# A minibinder on the strands of a blue copper domain

The binder covered a surface of strands and adjoining loops on a blue (type 1) copper domain-containing protein from Chloroflexota. This surface offered backbone groups for strand pairing, hydrophobic side chains and a few charges.

Target sequence: MGASTFIESEVTVPKGQKLDLIDNVAAPHVIKNGTWNGSTPDPTTEPGAPTVNASFTGNDKQTVGPFNTAGTFKLYCTIHGGMKITIIVK

Starting binder, 63 residues: MKMIPLQLTIPPDASRAEIRRIVRRELRAKADSPVTEDDVDAVADALLERGPGPHAVALPRPN

Every structure and binding verdict here came from computation, not experiment.

The binder's first strand ran along target Ser9 through Thr12 and reached Met83 through Ile85. Its second strand paired with the backbone of target Asp20 and Ile22, while its second helix faced target Asp20, Ile22, Asn24 and Lys61. Each mutant was made from, and compared with, the best design at that point, called the parent. All mutations were in the binder.

## The helix's polar contacts and the two strands

Asp39 to Ser changed a helix residue that hydrogen-bonded to target Asn24. Per the model, the mutation probably impaired recognition of the target. The mutant could not be placed reliably, so its contacts were unknown, but losing the carboxylate may have been the cost.

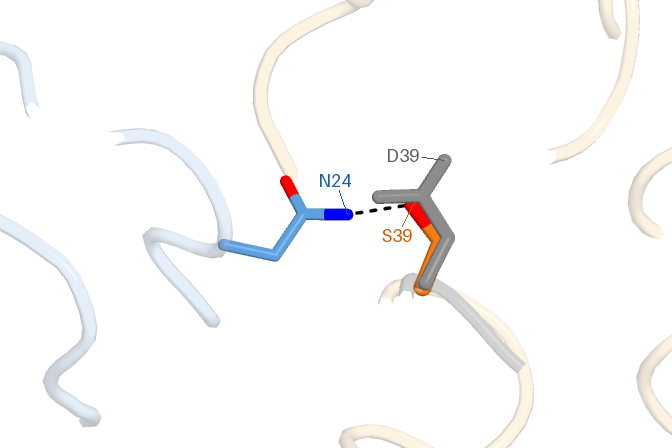
Binder Asp39 to Ser beside target Asn24, with the old side chain in gray, the new one in orange and the target in blue. Throughout, dashed lines are the polar contacts of just the one model drawn; some don't hold up in repeat predictions, and the text doesn't count them.

Met3 to His, Gln7 to Asn and Leu59 to Arg came together. In the first strand, Met3 had a backbone hydrogen bond to target Ser9 and lay against Met83, Lys84 and Ile85, while Gln7 touched target Val11 and Thr12 and bonded to the latter's backbone. Leu59, in the second strand, rested on target Ile22. Applied to this binder, the set yielded a far looser predicted binder. No dependable pose emerged. Replacing two hydrophobic contacts with polar groups was a plausible cause, though no single mutation could be blamed.

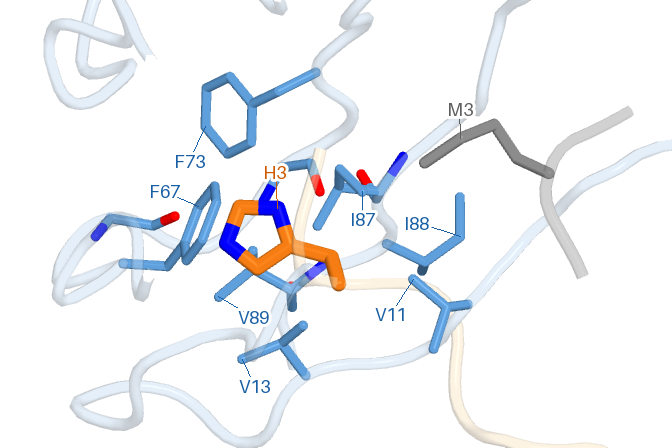
Binder Met3 to His, with the mutant laid onto the parent's pose and target residues including Val11, Val13 and Ile87.

Met3 to Tyr changed only the residue lying against target Met83, Lys84 and Ile85. The predicted effect on affinity was strongly detrimental. The binding arrangement became uncertain, perhaps because a rigid ring fitted this site less readily than flexible methionine.

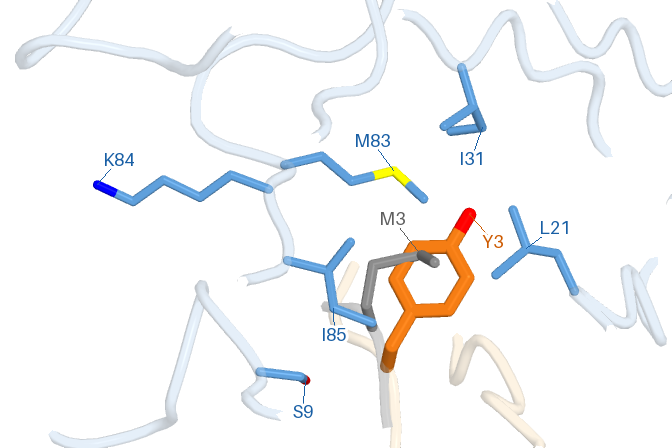
Binder Met3 to Tyr with target Ser9, Leu21, Ile31, Met83, Lys84 and Ile85.

Arg50 to Lys altered the helix residue that formed a salt bridge with target Asp20. Computed affinity showed no real departure from the parent, which was retained. Lysine kept the bridge and packed against Asp20, suggesting that either positive side chain could serve.

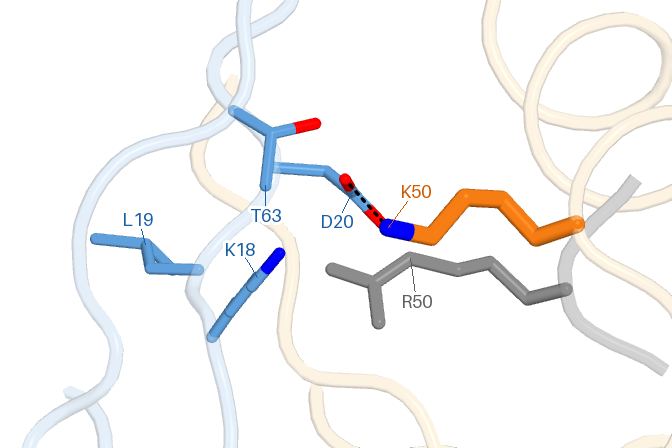
Binder Arg50 to Lys with target Lys18, Leu19, Asp20 and Thr63.

His55 to Tyr changed a second-strand residue with no persistent target contact. For this mutant, modelled affinity fell sharply relative to the parent. No trustworthy placement was found, and the parent's contacts did not explain the loss.

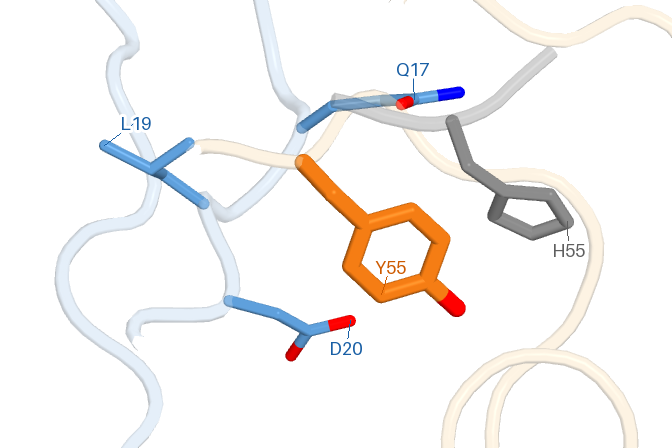
Binder His55 to Tyr, laid onto the parent's pose, with target Gln17, Leu19 and Asp20.

Asp39 to Asn replaced the acid bonded to target Asn24 with its amide. This mutation tended to worsen predicted binding, and the pose was unresolved. Because asparagine keeps aspartate's size and can still hydrogen-bond, the result pointed toward a role for the negative charge.

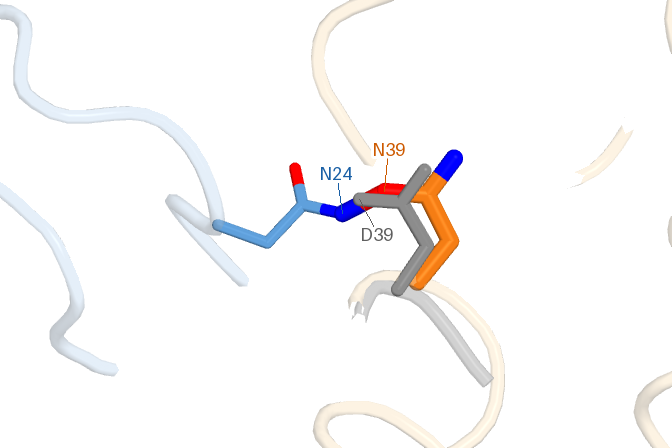
Binder Asp39 to Asn beside target Asn24.

## The strands and the C-terminal tail

Pro60 to Ile changed a second-strand residue that sat against target Asp23, His29 and Met83. Per the model, it probably enhanced recognition of the target by a large margin, and this mutant replaced the starting design as parent. Ile60 kept those contacts, added packing on target Ile22, and made backbone hydrogen bonds with Ile22 and Asn24. Proline lacks a backbone NH, so isoleucine likely extended the strand pairing while also supplying hydrophobic bulk.

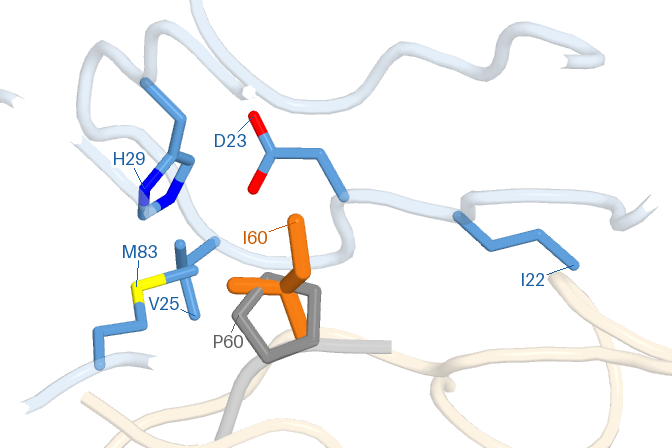
Binder Pro60 to Ile with target Ile22, Asp23, Val25, His29 and Met83.

Asn63 to Leu altered the binder's terminal residue, which had no lasting contact with the target. It yielded a looser binder in the prediction and was not kept. Leucine found no stable partner either, leaving the decline unexplained by contacts.

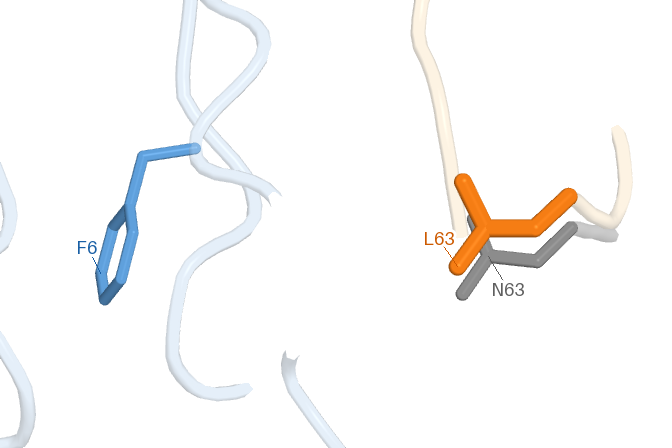
Binder Asn63 to Leu with target Phe6.

Leu6 to Trp enlarged a first-strand residue that only grazed target Val11. No appreciable effect on affinity was predicted, and the parent stayed. Tryptophan also just brushed Val11, so its extra bulk apparently went unused. Contacts shifted elsewhere, with binder Met3 gaining target Ile31 and binder Ala56 trading target Val13 for Gln17.

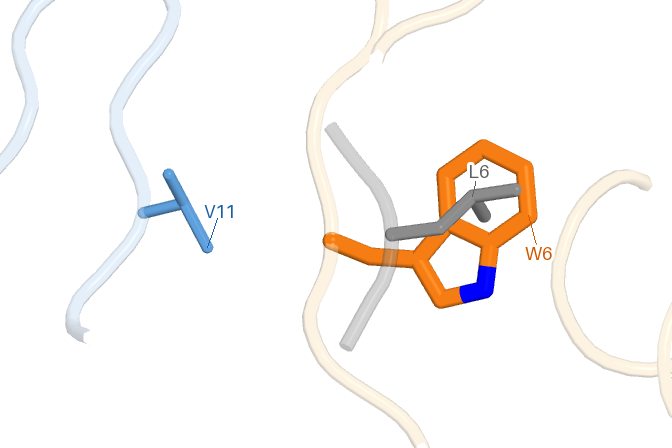
Binder Leu6 to Trp beside target Val11.

## The helix face and the N-terminal end

Ala42 to Leu, Leu47 to Phe and Arg61 to Lys were combined. On the helix, Ala42 lay against target Asn24 and Leu47 skimmed Asp20, while second-strand Arg61 scarcely reached target Val25. Computed affinity did not depart noticeably from the parent's, and none was carried forward. Leu42 added target Ile22, Phe47 held no steady contact, and Lys61 remained marginal. Binder Val43 lost its contact with target Ile22, among other shifts, so gains and losses may have cancelled.

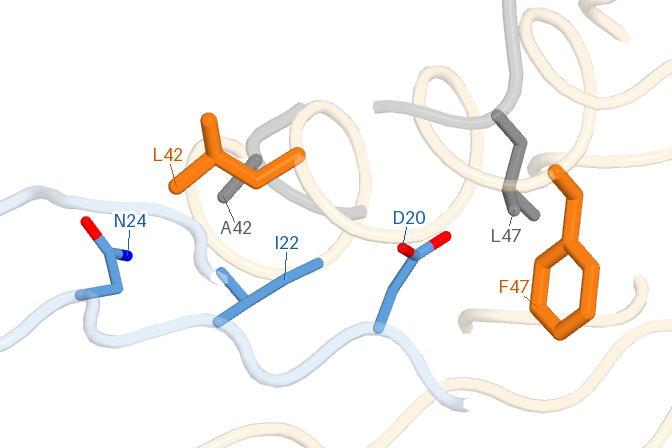
Binder Ala42 to Leu and Leu47 to Phe with target Asp20, Ile22 and Asn24.

Ala46 to Val enlarged a helix residue that touched target Lys61. Predicted affinity rose, and the mutant became the parent. Val46 reached target Asp20 and Ile22 as well as Lys61, although binder Ala42 lost contact with target Asn24. The small branched side chain probably filled space between the helix and the target's strands.

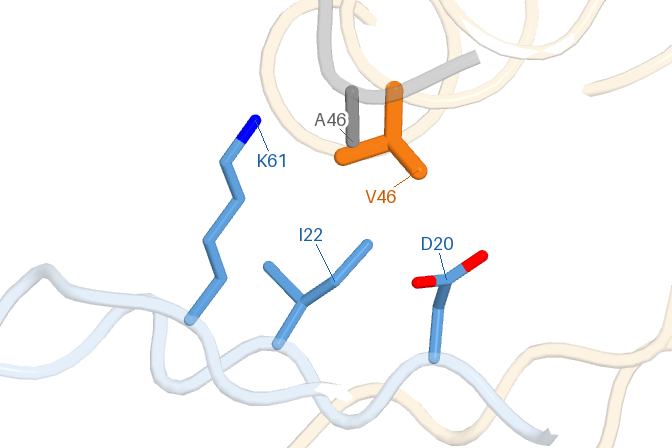
Binder Ala46 to Val with target Asp20, Ile22 and Lys61.

Lys2 to Gln removed a first-strand charge that had only glancing contact with target Met83. It tended to leave modelled binding alone and was not adopted. Glutamine made no consistent contact, suggesting that this side chain contributed little.

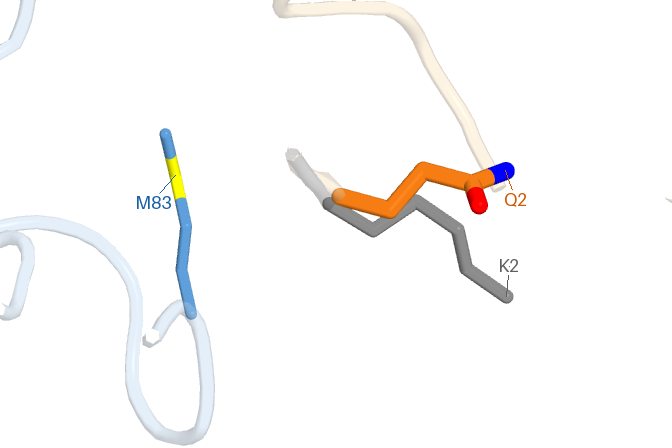
Binder Lys2 to Gln beside target Met83.

Asp39 to Glu lengthened the acid that hydrogen-bonded to target Asn24. Per the model, it probably left recognition intact, and Asp39 stayed. Glutamate rested against Asn24 without the hydrogen bond. Set beside serine and asparagine, this suggested that charge mattered more than that bond, although those mutants came from an earlier parent.

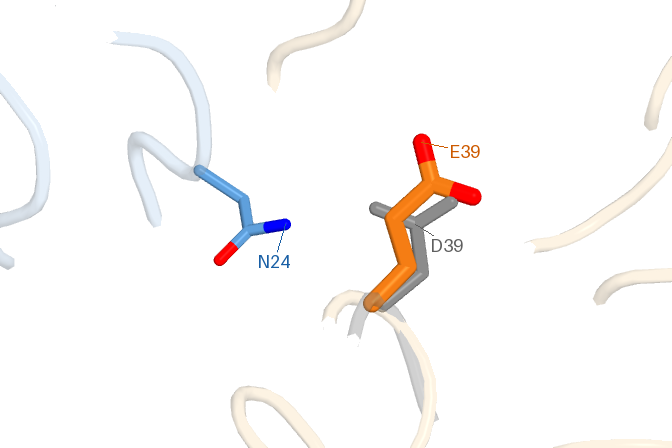
Binder Asp39 to Glu beside target Asn24.

Val46 to Tyr put a ring where valine met target Asp20, Ile22 and Lys61. Applied to this parent, it yielded a looser predicted binder. Tyrosine kept those contacts and hydrogen-bonded to Asp20. Elsewhere the helix gained contacts with target Asn24, but binder Arg50 lost a hydrogen bond to target Thr63 and binder Ala56 came off target Val13. The ring may have been too large to fit without shifting the binder.

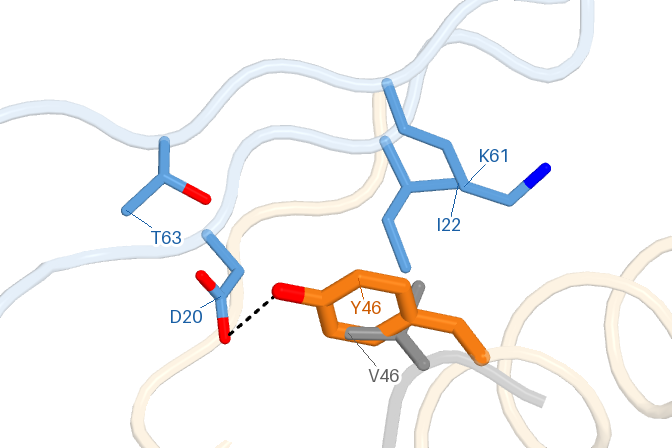
Binder Val46 to Tyr with target Asp20, Ile22, Lys61 and Thr63.

## The strands from target Met83 to Pro14

Ile60 to Asn changed the residue that packed against target Ile22, Asp23, His29 and Met83 and paired with the backbone of Ile22 and Asn24. The expected effect on affinity was detrimental. Asparagine preserved the backbone bonds and added a hydrogen bond to Asp23, but the packing disappeared. Binder Met1 also lost target His80, and binder Met3 lost target Met83 and Lys84. The position thus seemed to need a hydrophobic side chain as well as a backbone NH.

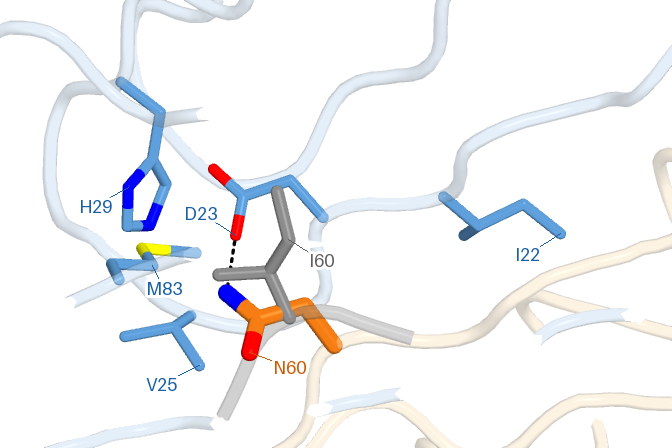
Binder Ile60 to Asn with target Ile22, Asp23, Val25, His29 and Met83.

Pro54 to Asn altered a second-strand residue that lightly touched target Pro14 and Gln17. Computed affinity stayed about level, and the parent was kept. Asparagine only brushed Gln17, consistent with a position at the rim of the interface.

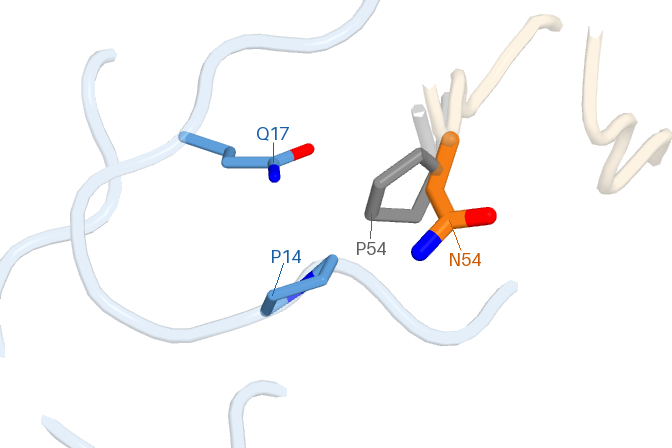
Binder Pro54 to Asn with target Pro14 and Gln17.

Met3 to Tyr was made again, now in the parent carrying Val46 and Ile60. Here Met3 touched target Ile31, Met83, Lys84 and Ile85 and had its backbone bond to Ser9. Predicted affinity declined from the parent's. Tyrosine kept the packing partners, but the backbone bond was lost, as was binder Pro5's contact with target Ser9. The ring probably pushed this part of the strand out of position.

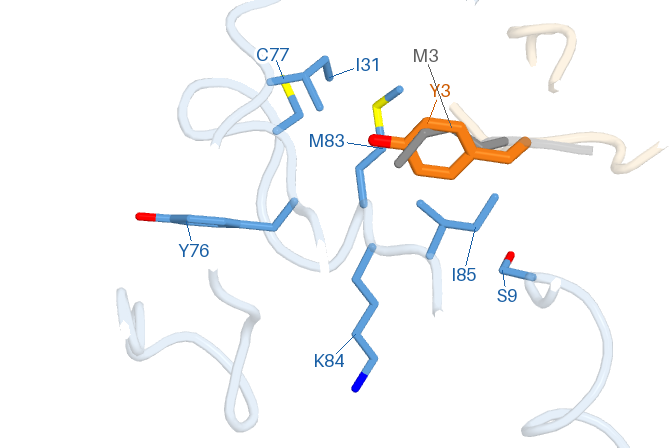
Binder Met3 to Tyr with target residues including Ser9, Ile31, Met83, Lys84 and Ile85.

Gln7 to Asn, Pro54 to Ile and Ala56 to Ser were made together. Gln7 lay on target Val11 and Thr12, Pro54 grazed target Pro14 and Gln17, and Ala56 touched target Val13 and paired with the backbone of Asp20. The combination tended to improve modelled binding and became the parent. Asn7 gave up Val11 but hydrogen-bonded to the backbone of Thr12. Ser56 bonded to that backbone too while keeping alanine's contacts, Ile54 stayed peripheral, and binder Ala42 regained target Asn24. Holding Thr12 from both strands was a plausible source of the gain, but none of these mutations was tested alone.

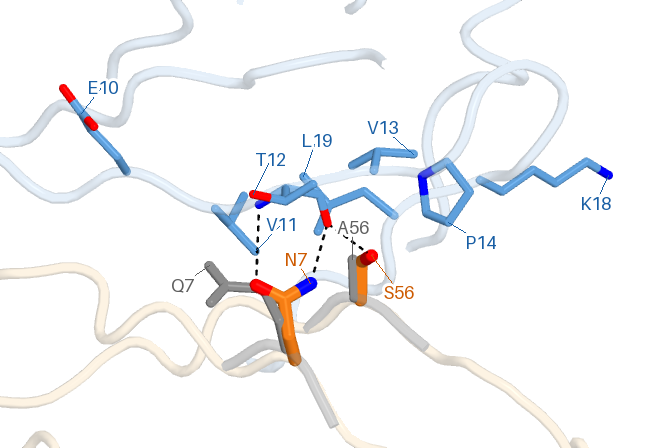
Binder Ala56 to Ser and Gln7 to Asn with target residues including Val11, Thr12, Val13 and Pro14.

## The whole interface

The best design carried Gln7 to Asn, Ala46 to Val, Pro54 to Ile, Ala56 to Ser and Pro60 to Ile. It ranked far above the start in predicted binding, and its interface was modelled with confidence.

Final sequence: MKMIPLNLTIPPDASRAEIRRIVRRELRAKADSPVTEDDVDAVADVLLERGPGIHSVALIRPN

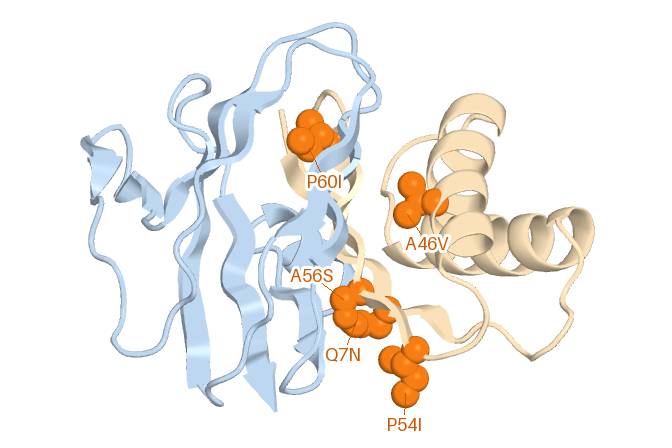
The final complex, with the target in pale blue, the binder in pale orange and side chains that differ from the start as orange spheres.

The predictions favored a binder that paired with the target's backbone and set hydrophobic side chains around target Met83. Binder position 60 did best with isoleucine, which offered both a backbone NH and nonpolar packing, and position 3 preferred flexible methionine. Asn7 and Ser56, both short and polar, were favored beside target Thr12, though only as a set with Ile54.

On the binder's helix, the predictions favored compact valine at position 46 over target Ile22, and an acid at position 39 near target Asn24. Arginine and lysine served about equally at position 50, opposite target Asp20. Single changes at binder positions 2, 6 and 54 made little difference. The choices to avoid, by the same predictions, were proline or asparagine at 60, tyrosine at 3 or 46, serine or asparagine at 39 and, for reasons the contacts did not reveal, tyrosine at 55 and leucine at 63.